Student: A tryptophan sits in a loop at this site, right beside a phenylalanine. It belongs to our target, a redoxin domain-containing protein from Citricoccus.

Target sequence: MTEVPAPTEPRLRDQFGQPWAWPPVVAPEGAAAEAEAGSLNGVWLVFLPGAFTPVCTVELRWIDQLAQLCFPERIGVRVIAPDAAPVLRAVADEHQITTPLLSDFWPHGAAAQRLGCFDSETGRPCRTSVLITTDGVEMARVVGEPSRPRTVEQHVDAMVSAKRPDVG

Starting binder, an 81-residue minibinder: GLEEVKEKIREFLKGEPPLLKAADLVIESLLEVAPEADEVFFEVQRDSLFRLLARKGNPEKALELAEELIEAIKEIAKERQ

Modelled complex:
């Protein structure tokens, strides 16, 4: 019924307020993720419906572990949430998270919309993770249920399967 | 205007009010001066603010969130010209 305008360019900022380009594969100079040393092959974009919500809290507790497990494959991890950067900083401080937490606060949900992970009725991203290459090509996704946390194993399994497509 | 709302929010948060009341007041004050076009956006951010405040006093970060909302309102106003 209503015409949908062209997708708005995401303006992602991490928990420290630093701007990140879309797609957020390369960390900005001086960012905490600069320690990733060398080029990445891609990133998991882990969308959270809300940073301080109960299910997301479970997922945030393992996010740095996922990053460690993906490092040998040169796959980074970026969390994307609708919360503004100061909220994400509070979350990172509470859980001692070093993985970049990227705010999709404004324009509202722009990153989630670009990847088809946005629920316009709730105004929140779906509980979905998307593995993208440096060129922005989607290689895998993990679709979570609203009330159940995703797991580290789901992401690792999907990543391994995507990099070895000839394994039956 | 928006500067008056910002000062009202700053003074209110300095009083360390009950958390549910604080979140509602901040959002309600902003809605009085904002276009209604993005009600879903403000509902998401009200919940985010409430949850931040529920974790024992992040008044500095709550003020920062209010300032981000003010900037978003300015952009919405420009787009409606």
């Amino acid at each position: 019924m209503t015409e949908v305008p062209a997708p708005t360019e995401p303006r992602l900022r991490d928990q420290f307020g630093q701007p990140w380009a879309w797609p957020p594969v390369v960390a900005p100079e001086g960012a905490a993720a600069e320690a990733e040393a060398g080029s990445l092959n891609g990133v998991w974009l882990v969308f959270l419906p809300g940073a301080f919500t109960p299910v997301c809290t479970v997922e945030l507790r393992w996010i740095d572990q996922l990053a460690q497990l993906c490092f040998p494959e040169r796959i980074g991890v970026r969390v994307i949430a609708p919360d503004a950067a100061p909220v994400l900083r509070a979350v990172a401080d509470e859980h001692q998270i070093t993985t970049p937490l990227l705010s999709d606060f404004w324009p509202h949900g722009a990153a989630a919309q670009r990847l088809g992970c946005f629920d316009s009725e709730t105004g929140r991203p779906c509980r979905t993770s998307v593995l993208i290459t440096t060129d922005g090509v989607e290689m895998a996704r993990v679709v979570g249920e609203p009330s159940r946390p995703r797991t580290v194993e789901q992401h690792v399994d999907a990543m391994v399967s995507a990099k070895r497509p000839d394994v039956g | 205007g928006l500067e008056e709302v910002k000062e009202k929010i700053r003074e209110f948060l300095k009083g360390e009010p009950p958390l549910l009341k604080a979140a509602d007041l901040v959002i309600e004050s902003l809605l009085e001066v904002a276009p209604e076009a993005d009600e879903v956006f403000f509902e998401v951010q009200r919940d985010s603010l409430f949850r931040l405040l529920a974790r024992k006093g992040n008044p500095e970060k709550a003020l920062e969130l209010a300032e981000e909302l003010i900037e978003a309102i300015k952009e919405i106003a420009k787009e409606r010209q």

How do the two meet?

Tutor: All structures and outcomes here are computed, not measured, with binding changes reflecting how a predictor rates each variant's interface. That aromatic pair is target F105 and W106, covered by binder F41 from helix 3 and L69, A72 and I76 from helix 4. Helix 3 also runs past target P82, D83, R124 and F52. Each mutant is built on and compared with the incumbent, the best design so far.

Student: What does S29L do, in helix 2?

Tutor: It is predicted to stabilize the complex, and becomes the incumbent. Neither serine nor leucine holds a steady contact with the target here, but binder A34 now reaches target W106. Leucine favors helices more than serine does, so it may help indirectly by settling helix 2.

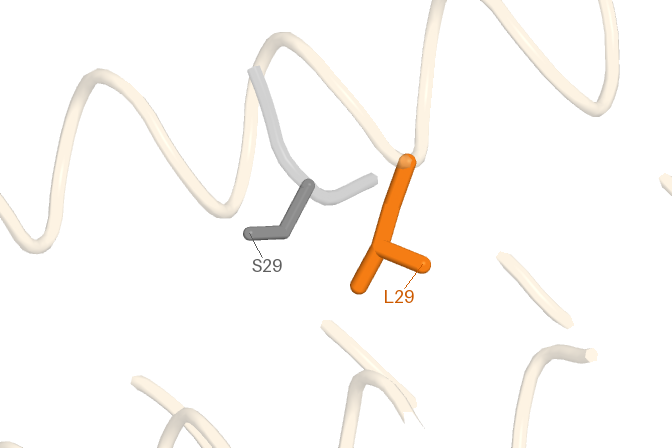
S29L, with no target residue near enough to draw; close-ups show old side chains in gray, new ones in orange and target residues in blue. The close-ups each come from a single predicted structure, whose polar contacts are dashed; only those that persist from model to model count as bonds in the text.

Student: And V44A/S48A, in helix 3?

Tutor: That is a large predicted loss. Binder V44 lies against target P82, G123 and R124, while S48 hydrogen-bonds to target D83. With both alanines, no reliable binding arrangement emerges. Losing bulk and a hydroxyl together probably undermines the middle of the interface, though their shares cannot be separated.

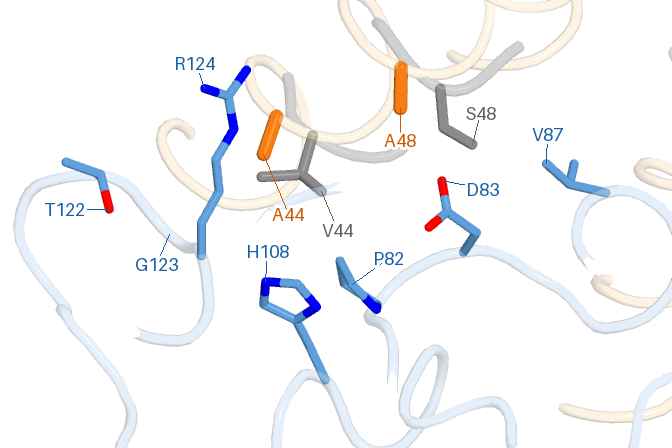
V44A/S48A with target P82, D83, G123 and R124.

Student: What about L52M/E64D?

Tutor: The score is essentially unchanged, so the incumbent stays. In helix 3, binder L52 touches target F52 and V87, and the longer methionine also reaches A90. Position 64, in helix 4, has no lasting target contact with either acid. The extra reach brings no evident benefit in this pair.

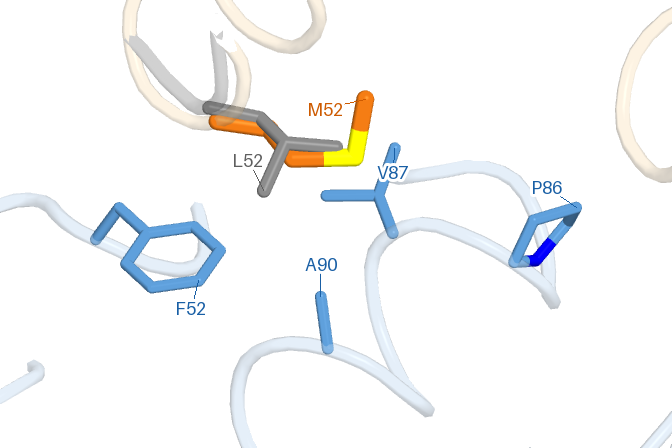
L52M with target F52, V87 and A90.

Student: Suppose we put a ring there, with L52Y?

Tutor: The calculation is indifferent again. Tyrosine meets target F52, V87 and A90, just as methionine does. This patch seems to accept several large side chains without preferring one, and leucine remains.

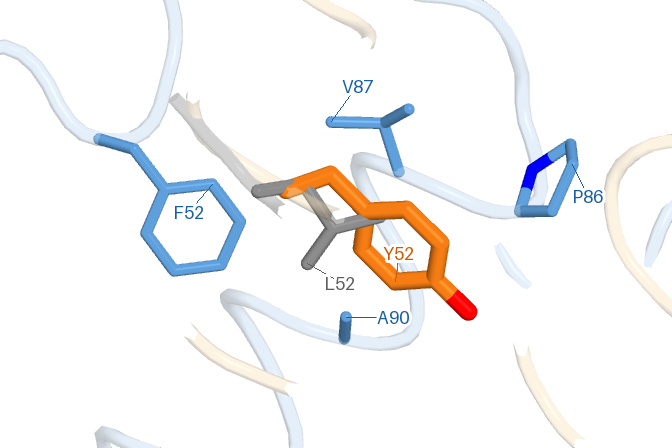
L52Y with target F52, V87 and A90.

Student: How does L65M fare, in helix 4?

Tutor: It is predicted to be neutral and is not kept. Either side chain rests on target P86, so one greasy contact replaces another. Binder K61 also comes near target R89, pairing two positive charges, with no clear net cost.

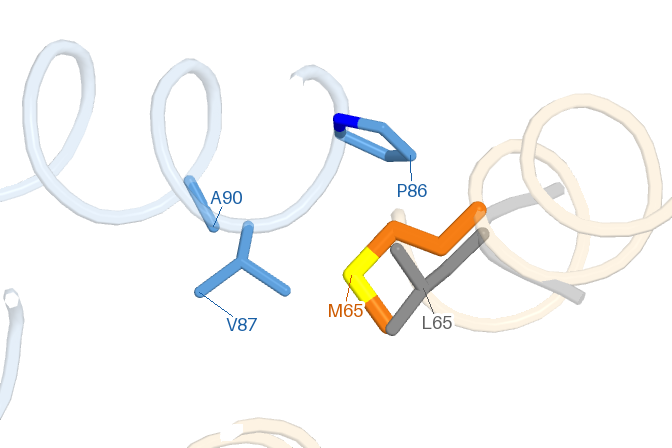
L65M with target P86, V87 and A90.

Student: What happens with the charge reversal R55E?

Tutor: Predicted binding hardly changes, and arginine stays. Binder R55, in helix 3, leans on target F52 and forms a salt bridge with E94. Glutamate keeps the ring contact but loses the bridge. That ion pair apparently contributes little, as is common where water competes for the charges.

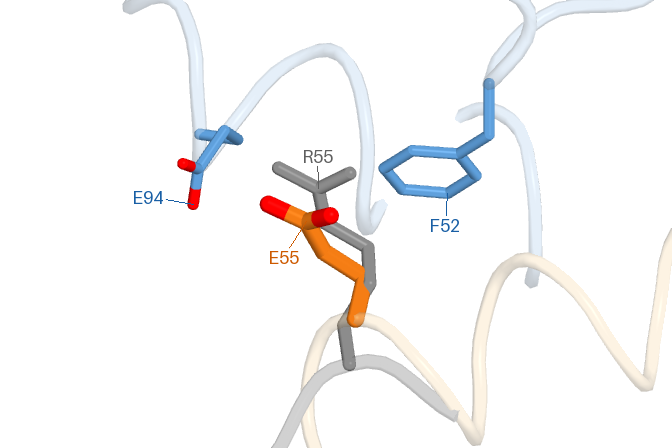
R55E with target F52 and E94.

Student: And L25Q/I76D, in helices 2 and 4?

Tutor: This mutant is superior by the score, and both edits go forward. Position 25 has no steady target contact before or after. Binder I76 touches target F105 and W106, whereas aspartate touches only W106. Elsewhere, binder K61 settles against target P86, R89 and A90, while A34 and A37 leave target W106 and V40 leaves target G123. Two hydrophobic residues turning polar is no obvious route to better packing. The redistributed contacts may matter, but neither edit can take the credit alone.

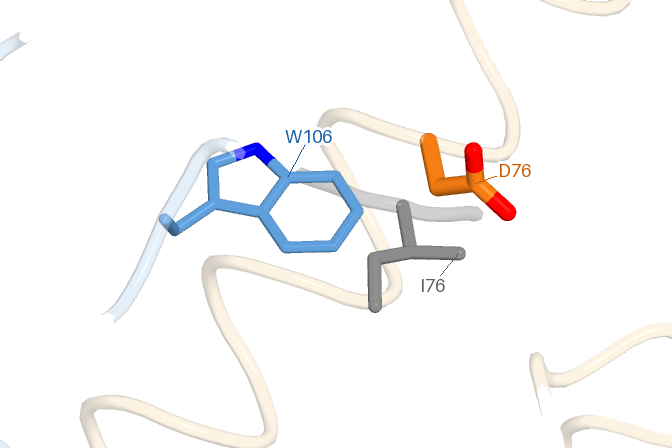
I76D with target W106, the old binder overlaid on the new pose.

Student: What does E43N do, in helix 3?

Tutor: It is predicted to destabilize the complex, so it is dropped. Neither residue makes a persistent target contact, which leaves the interface without an explanation. Asparagine is a poorer helix former than glutamate and might unsettle this central helix.

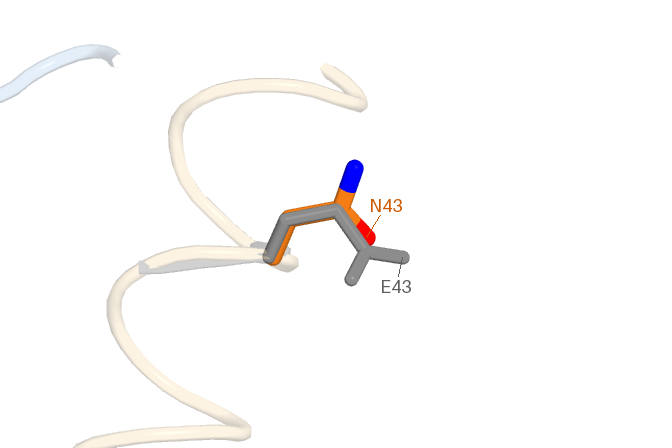
E43N, with no target residue close enough to draw.

Student: What about A72W/D76Y, both in helix 4?

Tutor: The calculation disfavors the pair, and the incumbent holds. Binder A72 sits against target F105 and W106. Tryptophan keeps F105, loses W106 and spreads over R13, A84, A85 and P86, while tyrosine at 76 adds F105 to its W106 contact. Binder L30, A37 and V40 gain contacts too, but K61 loses its hold around target P86. The bulky rings may force a less comfortable fit, so touching more of the target need not help.

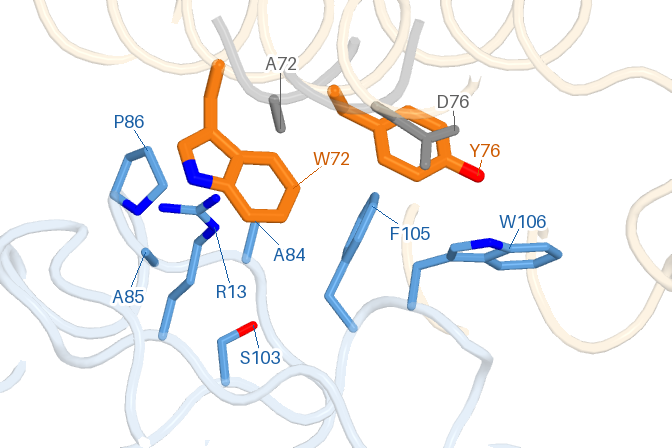
A72W/D76Y with target R13, A84, P86, F105 and W106, the old binder overlaid on the new pose.

Student: And L69A, in the same helix?

Tutor: It gives a large predicted gain and becomes the incumbent. Binder L69 rests on target F105, while alanine has no steady target contact. Meanwhile A22, Q25 and V26 of helix 2 all arrive at target P86, and binder K61 leaves P86, R89 and A90. A plausible reading is that removing the leucine's bulk lets the binder reseat with helix 2 against the target, which more than repays the lost contact.

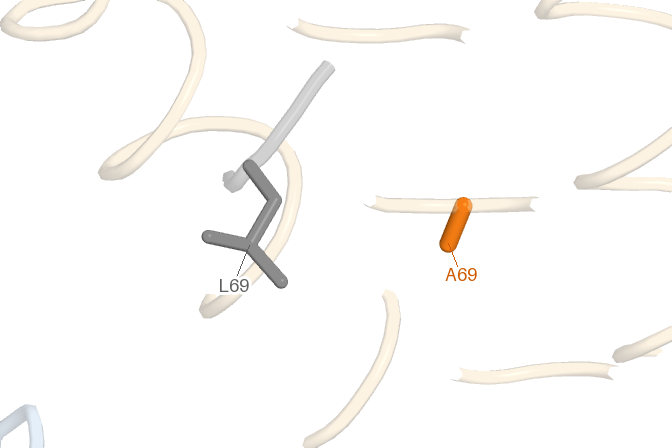
L69A, the old binder overlaid on the new pose, with no target residue near enough to draw.

Student: What does E16Q do, in a binder loop?

Tutor: It makes no real difference to the score and is left behind. Neither glutamate nor glutamine engages the target steadily, so this charge appears unimportant to the interface.

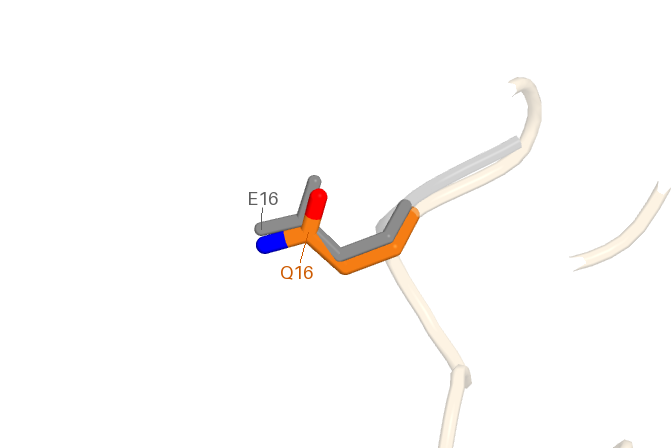
E16Q, with no target residue within drawing distance.

Student: How about R51T, in helix 3?

Tutor: That mutant is inferior by the score, so arginine stays. Binder R51 lies along target F52 and T53, but threonine reaches only F52. The pose shifts: binder A22, Q25 and V26 leave target P86, while A34, L49 and L52 pick up target W106, F105 and F52, respectively. Arginine's long side chain may brace this end of the interface in a way that short, branched threonine cannot.

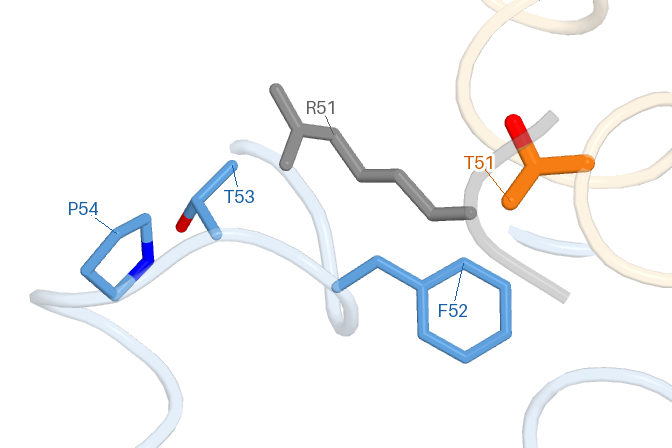
R51T with target F52, T53 and P54.

Student: And F41H, in that helix too?

Tutor: The prediction comes out about level, and phenylalanine is retained. Both rings nestle against target F105, W106 and H108. Histidine adds a hydrogen bond to H108, which binder V44 now touches as well. The new bond may offset the smaller, more polar ring, or a flat ring may simply be enough.

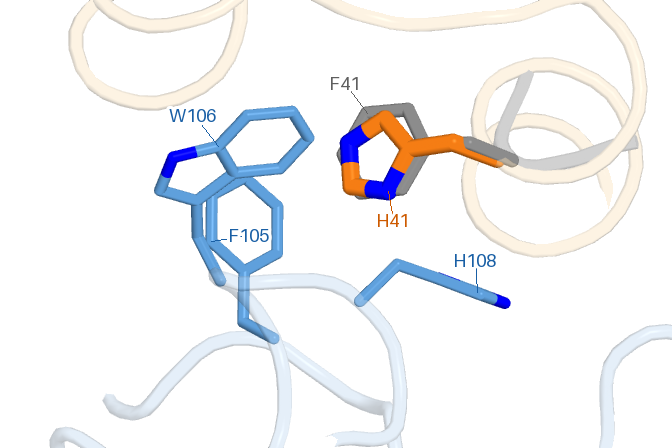
F41H with target F105, W106 and H108.

Student: What comes of L30F/E36Q, in helix 2?

Tutor: The pair is strongly disfavored by the calculation and is discarded. Binder L30 touches target F105, but phenylalanine there finds no stable contact. Position 36 stays against target W106 as glutamine. The binder shifts, with A22, Q25 and V26 giving up target P86 to L65 and E68, and D76 meeting target W106. Either the larger ring or the lost charge could be what displaces helix 2.

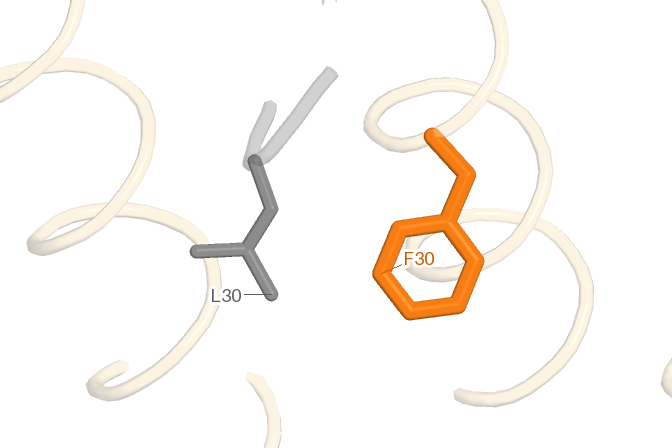
L30F, the old binder overlaid on the new pose, with no target residue close enough to draw.

Student: And E36Q/F41Y?

Tutor: This is predicted to destabilize the complex greatly, so the incumbent stands. Glutamine still touches target W106. Tyrosine keeps phenylalanine's contacts with target F105, W106 and H108, adding a hydrogen bond to the F105 backbone. Yet the pose moves and binder A22, Q25 and V26 again lose target P86. In exchange, binder A34 and I73 meet target W106, and D76 forms a salt bridge with target R11. Sharing E36Q with the previous mutant makes that edit a suspect, but it is not tested alone.

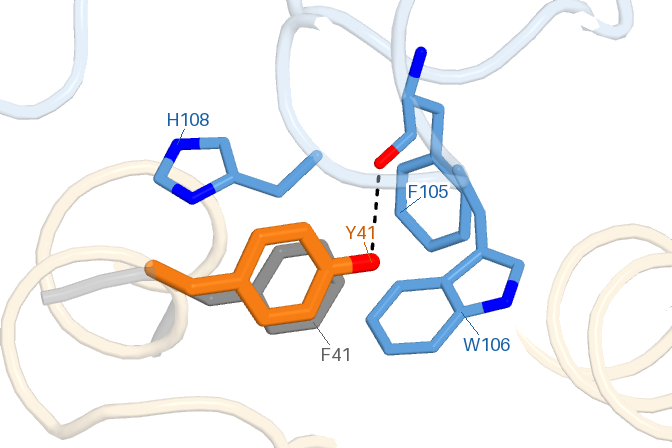
F41Y with target F105, W106 and H108.

Student: What about L30I by itself?

Tutor: It ties with the incumbent by the score, and leucine stays. Isoleucine preserves the contact with target F105, suggesting that an aliphatic side chain of this size fits with either branching pattern.

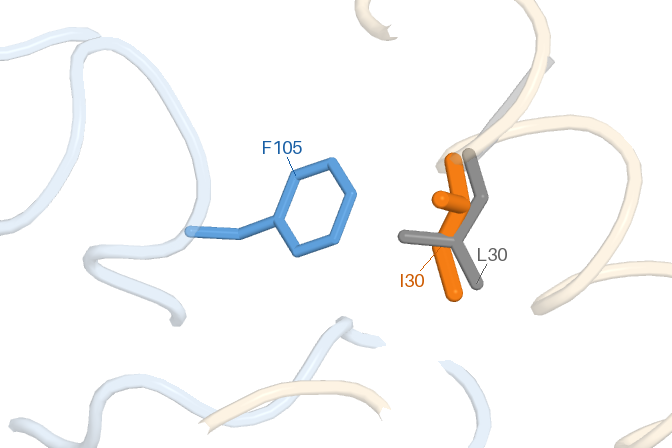
L30I with target F105.

Student: How does A22W/E36I fare, in helix 2?

Tutor: A large predicted loss follows, and neither edit is kept. Binder A22 touches target P86 and E36 touches target W106, but neither replacement holds a steady contact. Tryptophan may be too big for the close approach to P86, and isoleucine may lack glutamate's reach. Either could be responsible.

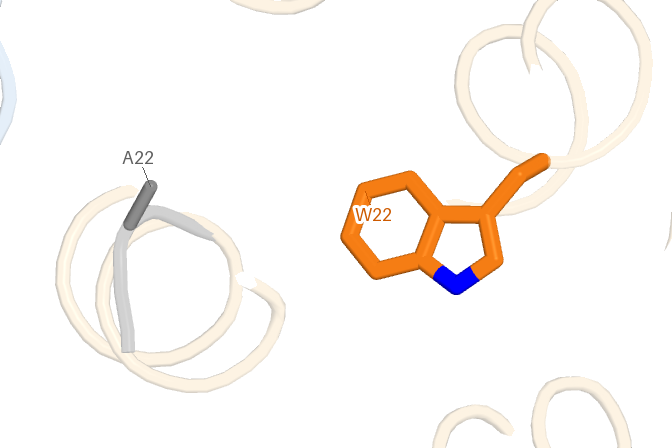
A22W, the old binder overlaid on the new pose, with no target residue near enough to draw.

Student: And V44R, in helix 3?

Tutor: The calculation rates it about the same, so valine remains. Arginine keeps valine's contacts with target G123 and R124, loses P82 and hydrogen-bonds to the T122 backbone. It also brings its positive charge near target R124, which may cancel any benefit from that bond.

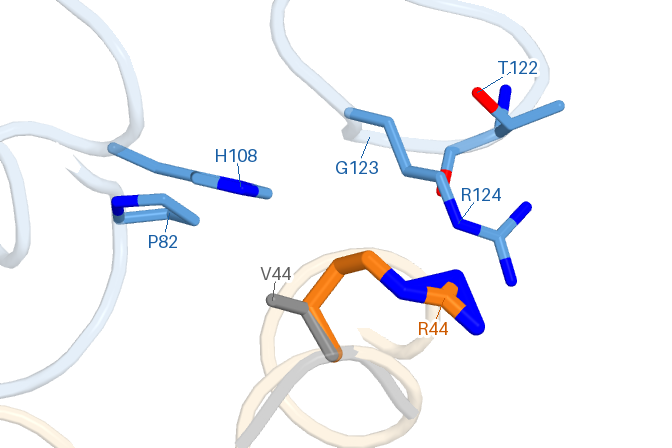
V44R with target P82, T122, G123 and R124.

Student: Which design comes out best overall?

Tutor: The one carrying L25Q/S29L/L69A/I76D. It is far superior to the start by the score and has a confidently predicted interface, though whether it really binds is unknown.

Final binder: GLEEVKEKIREFLKGEPPLLKAADQVIELLLEVAPEADEVFFEVQRDSLFRLLARKGNPEKALELAEEAIEAIKEDAKERQ

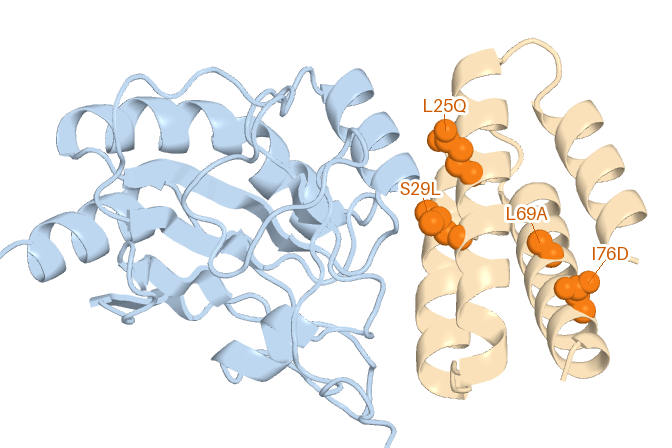
The final complex, with the target pale blue, the binder pale orange and side chains that differ from the start as orange spheres.

Student: So what does this target want from a binder?

Tutor: The predictions favor hydrophobic cover for target F105 and W106. That comes from a ring at binder 41, phenylalanine or histidine, along with L29, leucine or isoleucine at 30, V33 and A37. They also favor helix 2 lying against target P86 through A22, Q25 and V26, an arrangement that appears with a small alanine at 69.

Along helix 3, the favored design has binder Q45 hydrogen-bonding to the target P82 backbone, S48 to target D83, and D47 pairing with target R124, though none is tested alone. Position 44 accepts valine or arginine, and long R51 is preferred to threonine over target F52 and T53. Positions 52, 55 and 65 are tolerant where tested.

The calculation argues against shrinking 44 and 48 together, putting asparagine at 43, or placing large rings at both 72 and 76. It also suggests keeping E36 beside target W106, since every mutant replacing it fares far worse, although each has a second edit, F30, Y41 or W22, that could be to blame. Above all, the predictions favor preserving the seating of helix 2 over adding bulk or an extra hydrogen bond.